Binder variants against a polyketide cyclase

The target is a polyketide cyclase from Ornithinibacillus bavariensis.

Target sequence: MQVGDAIEFVGPGVEGDQTVHIYGRLLAFEEYKLLSYTDHPGPSHHDRHAELESTVTIRLNTVGNCTLLQLVNDQWTDNNPQFEKADQFWWMILSNIKTIAETGKPLDFGYKV

Starting minibinder: MDDFFYFFAVLMRAMAEVPKNRRPPVPRFRRRRRRRGGGGRRREQEITIFVPDKELVWEMLLVLVSVRPKQ

Here is the predicted structure of the unmutated complex.
Amino acid sequence: MQVGDAIEFVGPGVEGDQTVHIYGRLLAFEEYKLLSYTDHPGPSHHDRHAELESTVTIRLNTVGNCTLLQLVNDQWTDNNPQFEKADQFWWMILSNIKTIAETGKPLDFGYKV
Amino acid sequence: MDDFFYFFAVLMRAMAEVPKNRRPPVPRFRRRRRRRGGGGRRREQEITIFVPDKELVWEMLLVLVSVRPKQ
């Protein structure tokens, strides 16, 4: 992976087909330390996907025997409707990651795929 | 809204499927941290948590960006 690479999260869609769920560009990458990228909803999720951009930056730092994870989602395009949803989504994503890391089991929010 | 729930469920499942596998440490770490860059003080979402198992957490984070169509 190199800075400037196109990135995508691709997986099953509503009909089981491979769907691009998000896409963007890699802005920074330092293994085990820094990940930053631009974030767009995939074309199937929003008609104005190309206009809906933000930047995600995630940093990891060692603190004793733990890791401090800092996530910032900023540089939102004007009137981006995803801004108001992002806090809950990131909170749920990071809570799940932490639970898996601590227990080996994911959280169950009741969603079915 | 439902579209995001479906995407979220797929993402959560993919993260849970990351193998629990320890990688050798990478010693090329630089410790220079910038707390304030002077820009980027507009609207933002900001979350800070402590986690164990840095390598597993890193691999789960890569699910967000390191995806290519699986055959």

All structures and binding effects here come from computation, not measurement.

1. E59I and V65K alter the binder's second helix, where E59 grazes target Y32 and V65 rests against target I7, L35 and Y37. With these changes, predicted binding is poorer. I59 makes no lasting contact and K65 keeps only I7, suggesting that a charge suits this hydrophobic patch badly.

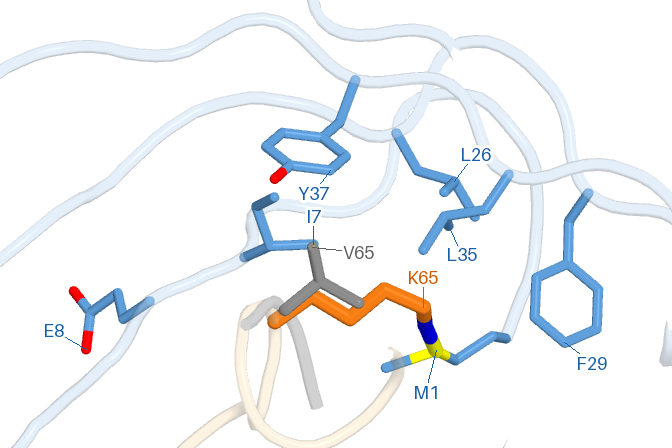
V65K near target I7, L35 and Y37, with the old side chain gray, the new one orange and target residues blue. Throughout, dashed lines are the polar contacts of just the one model drawn; the description keeps to bonds found in a majority of the models.

2. R30P changes a non-contacting loop residue. Q45N shortens a strand residue that pairs backbones with target N73, hydrogen-bonds to F83's backbone and touches F83, A86 and D87. Together they produce no net change in predicted binding. N45 loses A86 and the F83 bond but keeps the pairing, which may matter more.

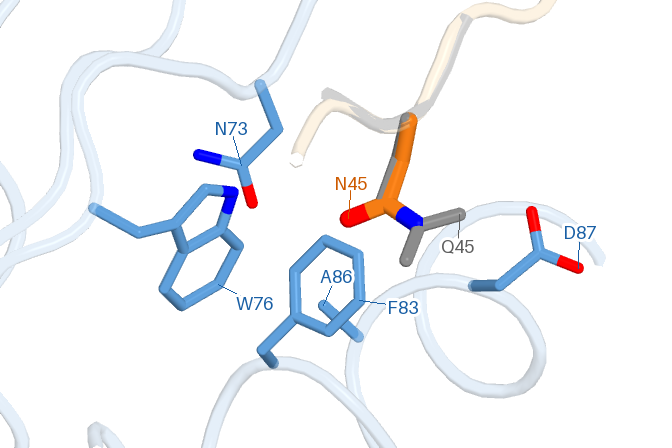
Q45N with target N73, F83, A86 and D87.

3. V10L enlarges a first-helix residue touching target F9, P12 and V113. This binder is predicted to perform like the best design so far, still the starting sequence. L10 retains only P12 and V113, so extra bulk seems to add nothing.

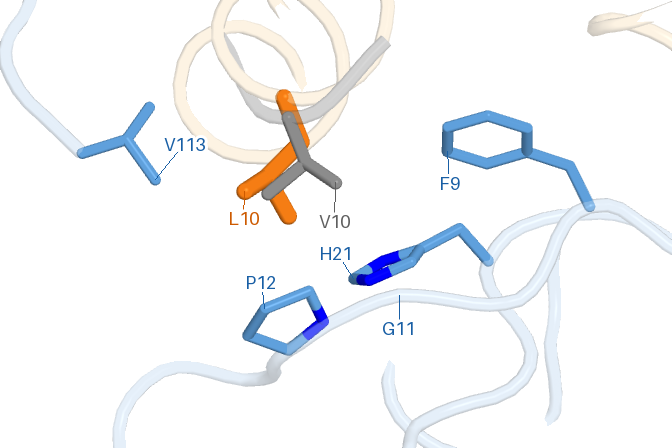
V10L with target F9, P12 and V113.

4. Q45L replaces the glutamine bonded to target F83, and V65F the valine against target I7, L35 and Y37. For predicted binding, the pair is neutral. L45 loses that bond but keeps the strand pairing, and F65 covers the same patch, probably preserving what matters.

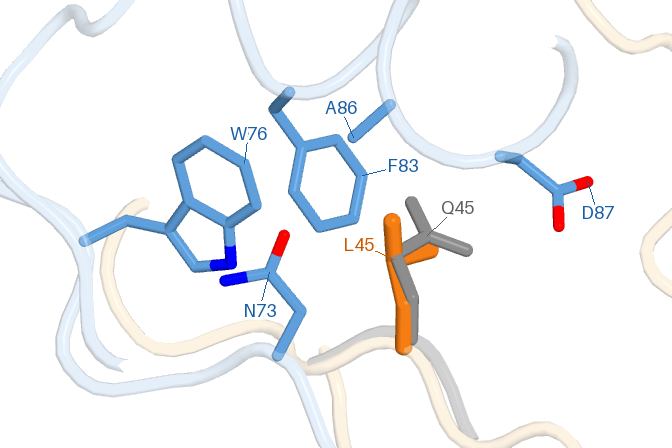
Q45L with target N73, F83, A86 and D87.

5. G37S changes a non-contacting loop residue. I47E replaces a strand residue paired with target L71 and nestled against W90, W91 and L94. The variant is modelled as affinity-neutral. E47 keeps the pairing and L94 but loses both tryptophans and nears the like-charged target D87; the contacts do not explain this tolerance.

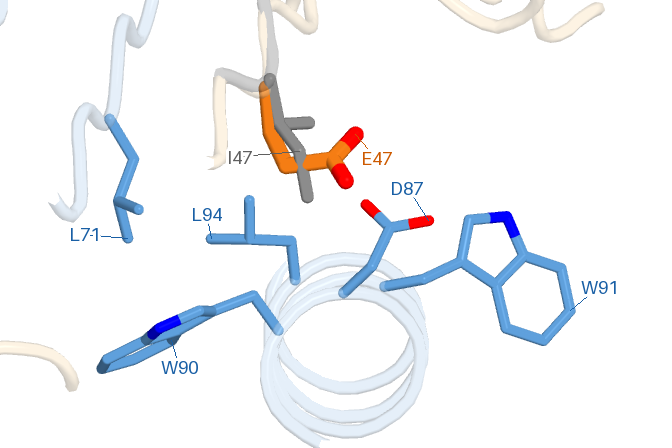
I47E with target L71, D87, W90, W91 and L94.

6. F29R changes another non-contacting loop residue. F50I replaces a strand residue touching target V63 and L68, its backbone bonded to K98. Computed affinity matches the best design so far. I50 trades target V63 for C66 and keeps the bond, so the ring appears dispensable.

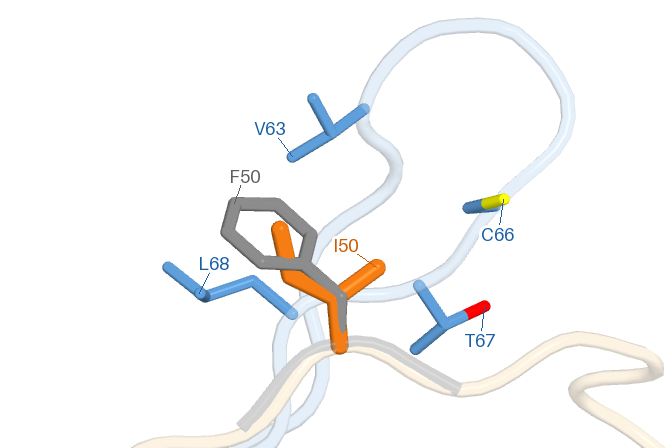
F50I with target V63, C66 and L68.

7. E44F replaces an acidic loop residue lying against target D74. With this change, binding is likely to be better. F44 still touches D74, and binder Q45 gains a hydrogen bond to target W76. Relief of charge repulsion is a plausible cause. E44F is carried forward.

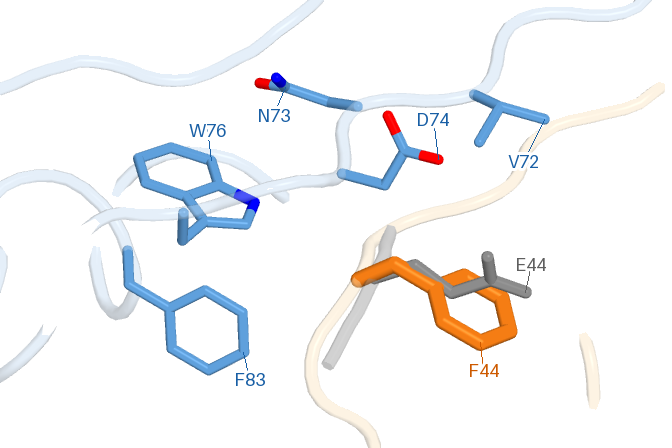
E44F with target D74 and W76.

8. Y6H, R30A, R34Y and E55D come together. Binder Y6 covers target P12, G13, V14 and V113, R30 has no stable contact, R34 grazes W91, and E55 touches Y32. The set produces a predicted loss in binding. H6 bonds to the P12 and G13 backbones, but binder D3 loses its bonds to target V14 and S44. Disturbance at this helix end may be responsible.

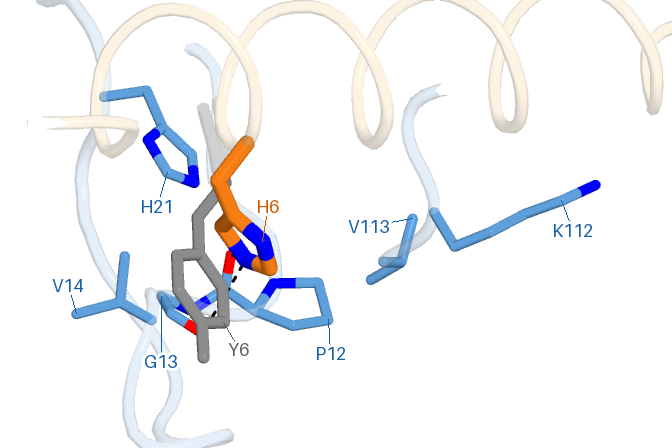
Y6H with target P12, G13, V14 and V113.

9. R34H, E46S, I49A and E55L change residues that respectively graze target W91, touch V72, fill space among L69, W91 and L94, and touch Y32. This binder is predicted to underperform the best design so far. A49 keeps only its backbone pairing with L69, and S46 loosens from V72. Lost packing is a likely contributor, though no change is isolated.

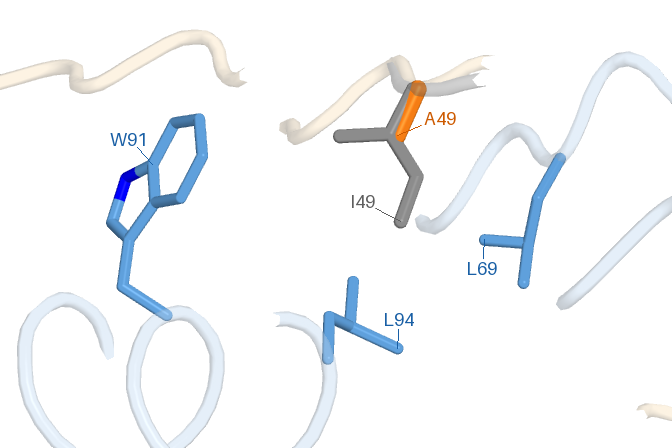
I49A with target L69, W91 and L94.

10. K54V shortens a second-helix residue that touches target Y32, L60 and T67 and hydrogen-bonds to T62. For predicted binding, it is detrimental. V54 reaches only Y32, suggesting that this site needs lysine's length and polar tip.

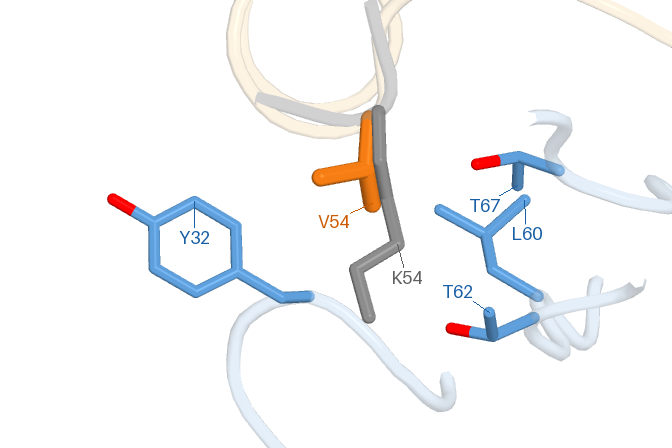
K54V with target Y32, L60, T62 and T67.

11. M12Q replaces a first-helix residue against target I93 and N96, and S66N a loop residue paired with target E8's backbone. The variant is modelled as affinity-reducing. The binder repositions, with Q12 now by target F9 and I22 and N66 still bonded to E8. A polar amide may be ill suited to methionine's largely hydrophobic site.

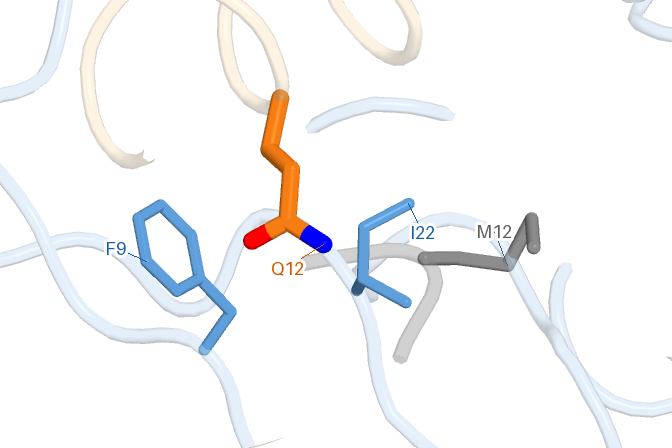
M12Q with target F9 and I22, the old binder overlaid on the new pose.

12. D3E, V10T, I49R and F50V come together. Binder D3 bonds to target V14 and S44, V10 touches F9 and P12, I49 meets L69, W91 and L94, and F50 touches V63 and L68. Computed affinity rises above the best design so far. E3 keeps both bonds, T10 keeps F9, and V50 meets C66. R49 adds hydrogen bonds to target S95 and W91's backbone, which may help, though credit cannot be assigned. All four are carried forward.

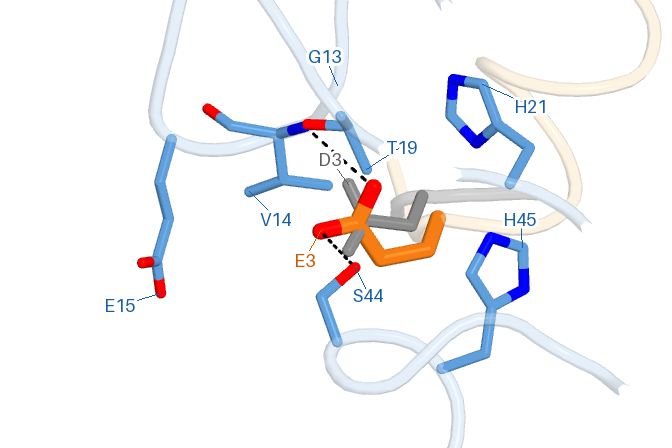
D3E with target V14, S44 and H45.

13. V51W replaces a strand residue paired with target T67 and touching K98, while K54F replaces the lysine bonded to target T62. With these changes, binding is likely to be much poorer. The binder sits differently: W51 merely grazes target N65 and F54 lacks the T62 bond. The rings may be too bulky for this strand end.

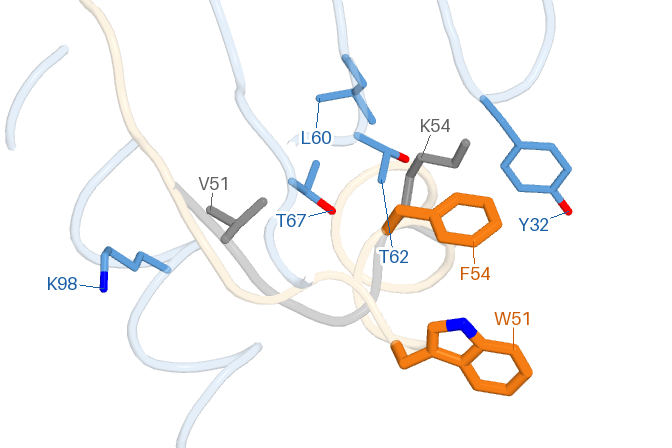
K54F and V51W with target Y32, T62, T67 and K98.

14. E3L, F7H, A9E and L61W span both helices. Binder E3 bonds to target V14 and S44, F7 contacts F9, H21, I22, H45 and F89, A9 touches Y111, and L61 meets I58 and I97. The set produces a large predicted loss in binding. W61 reaches more target residues, but L3 and H7 end up near target P106. Polar groups on the first helix's hydrophobic face may help displace it.

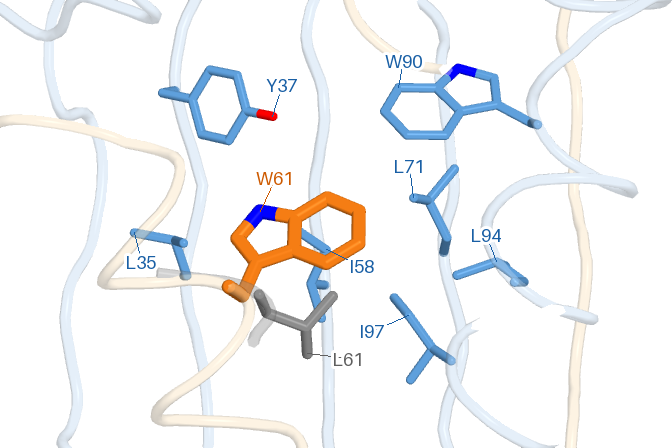
L61W with target L35, I58, L71, W90 and I97.

15. F7A, L61F, L64K and V65Y alter the binder's hydrophobic face: F7 by target F9 and F89, L61 by I58 and I97, L64 on W90, and V65 by I7 and L35. This binder is predicted to fall far below the best design so far. A7 retains only H21 and K64 leaves W90. These losses probably outweigh F61's wider contacts and Y65's bond to target Y37.

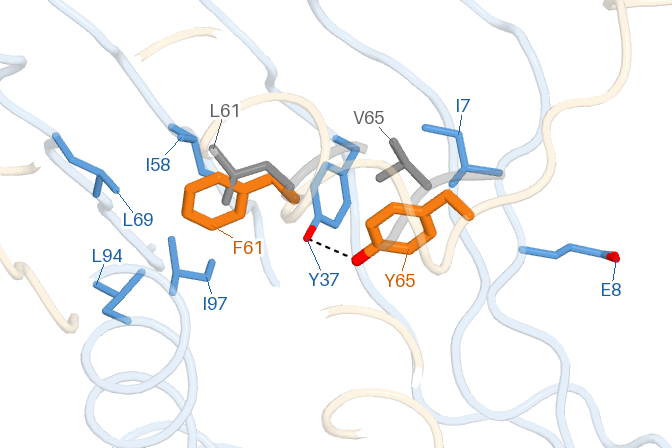
L61F and V65Y with target I7, Y37, I58 and I97.

16. M15I changes a first-helix residue against target I93 and I97, and V67Y a tail residue touching target M1 and D5. For predicted binding, the pair is beneficial. I15 keeps only I97, while Y67 lies against target F9 and forms backbone bonds with E8 and V10. This strand-like pairing plausibly helps, although neither change is tested alone. Both are carried forward.

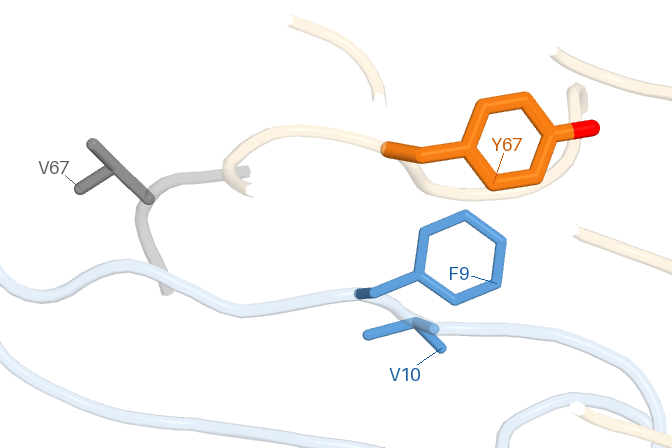
V67Y with target F9 and V10, the old binder overlaid on the new pose.

17. M1G, E3L, T10F and V63Y come together. Binder M1 grazes target V14, K112 and V113, E3 bonds to V14 and S44, and T10 and V63 both touch F9. The variant is modelled as strongly affinity-reducing. G1 loses contact, L3 cannot form those bonds, F10 adds G11, and Y63 hardly reaches F9. Lost bonds and crowding around F9 may both contribute.

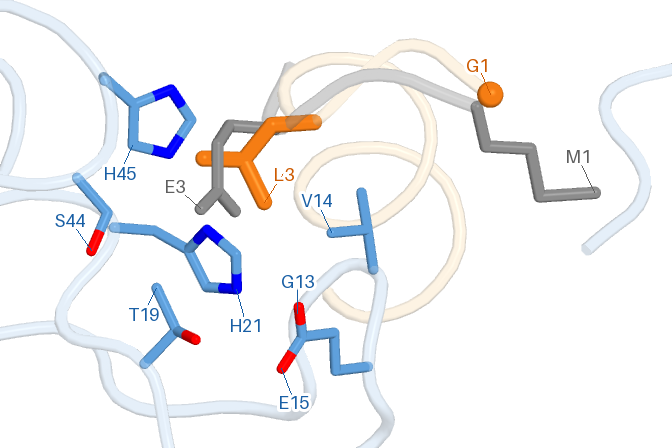
E3L and M1G with target G13, V14, S44 and H45.

18. R32I and T48V alter the binder's strands, where R32 grazes target K98 and T48 touches L68. Computed affinity drops far below the best design so far. I32 grazes L68, V48 now pairs with L69 and faces L94 and K98, and binder Q45 loses its pairing with target N73. The strand seems to slip out of register.

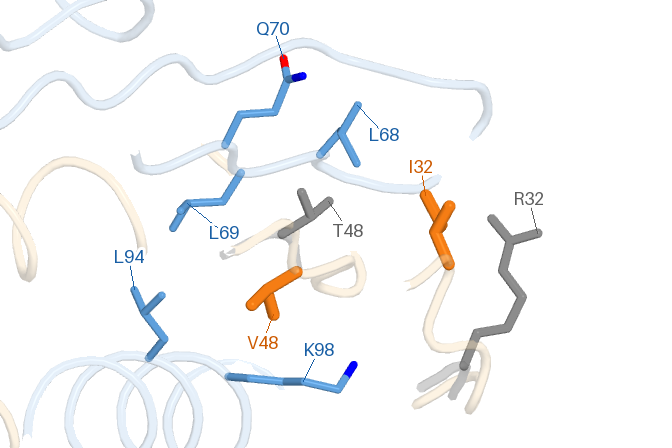
T48V and R32I with target L68, L69, L94 and K98.

19. S66N, now alone, replaces the serine paired with target E8's backbone. With this change, binding is likely to be comparable, and it is not kept. N66 preserves the pairing. This points to M12Q as the liability in variant 11, although the background differs.

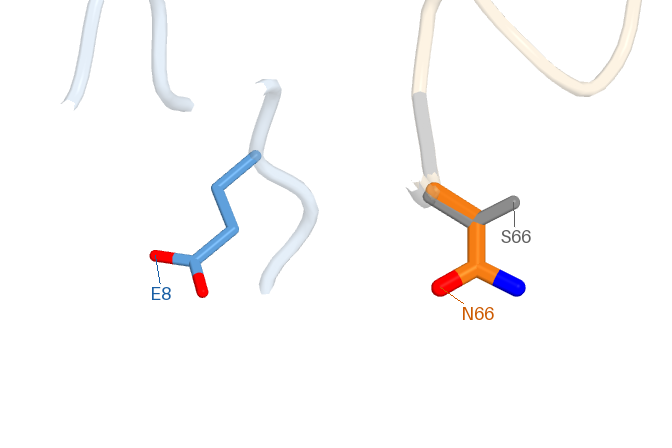
S66N with target E8.

The best design overall is variant 16, carrying D3E, V10T, M15I, E44F, I49R, F50V and V67Y. It has a confidently modelled interface and far better predicted binding than the start.

Final sequence: MDEFFYFFATLMRAIAEVPKNRRPPVPRFRRRRRRRGGGGRRRFQEITRVVPDKELVWEMLLVLVSYRPKQ

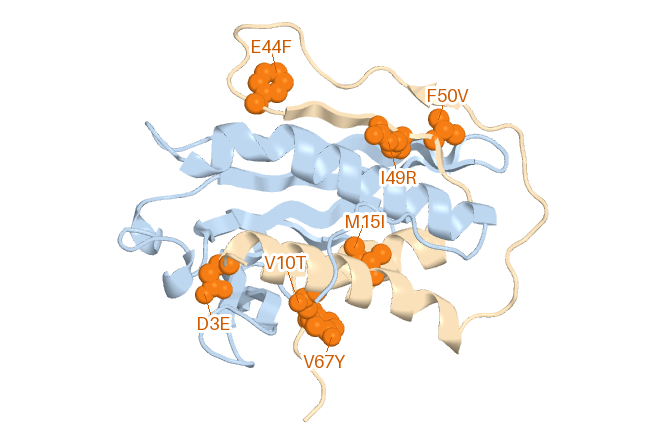
The final complex, with the target pale blue, the binder pale orange and side chains that differ from the start as orange spheres.

The predictions favor two hydrophobic helix faces flanked by backbone pairing. Binder F7, F8, L11 and M12 cover target F9, F89, I93 and F109, while W58, L61, L64 and V65 cover F29, L35, I58 and W90. Binder residues 45 to 51 pair with target N73, L71, L69 and T67, and the tail pairs with E8 and V10.

Favored side chains are an acid at binder position 3 for target V14 and S44, lysine at 54 for T62, a long residue at 49, and phenylalanine rather than an acid at 44, beside D74. Positions 45, 47, 50 and 66 tolerate the substitutions tried. Mostly on the evidence of combined changes, the predictions disfavor polar or shortened residues on the hydrophobic faces, large rings at 51, 54, 61 and 63, and changes that shift the strand's register.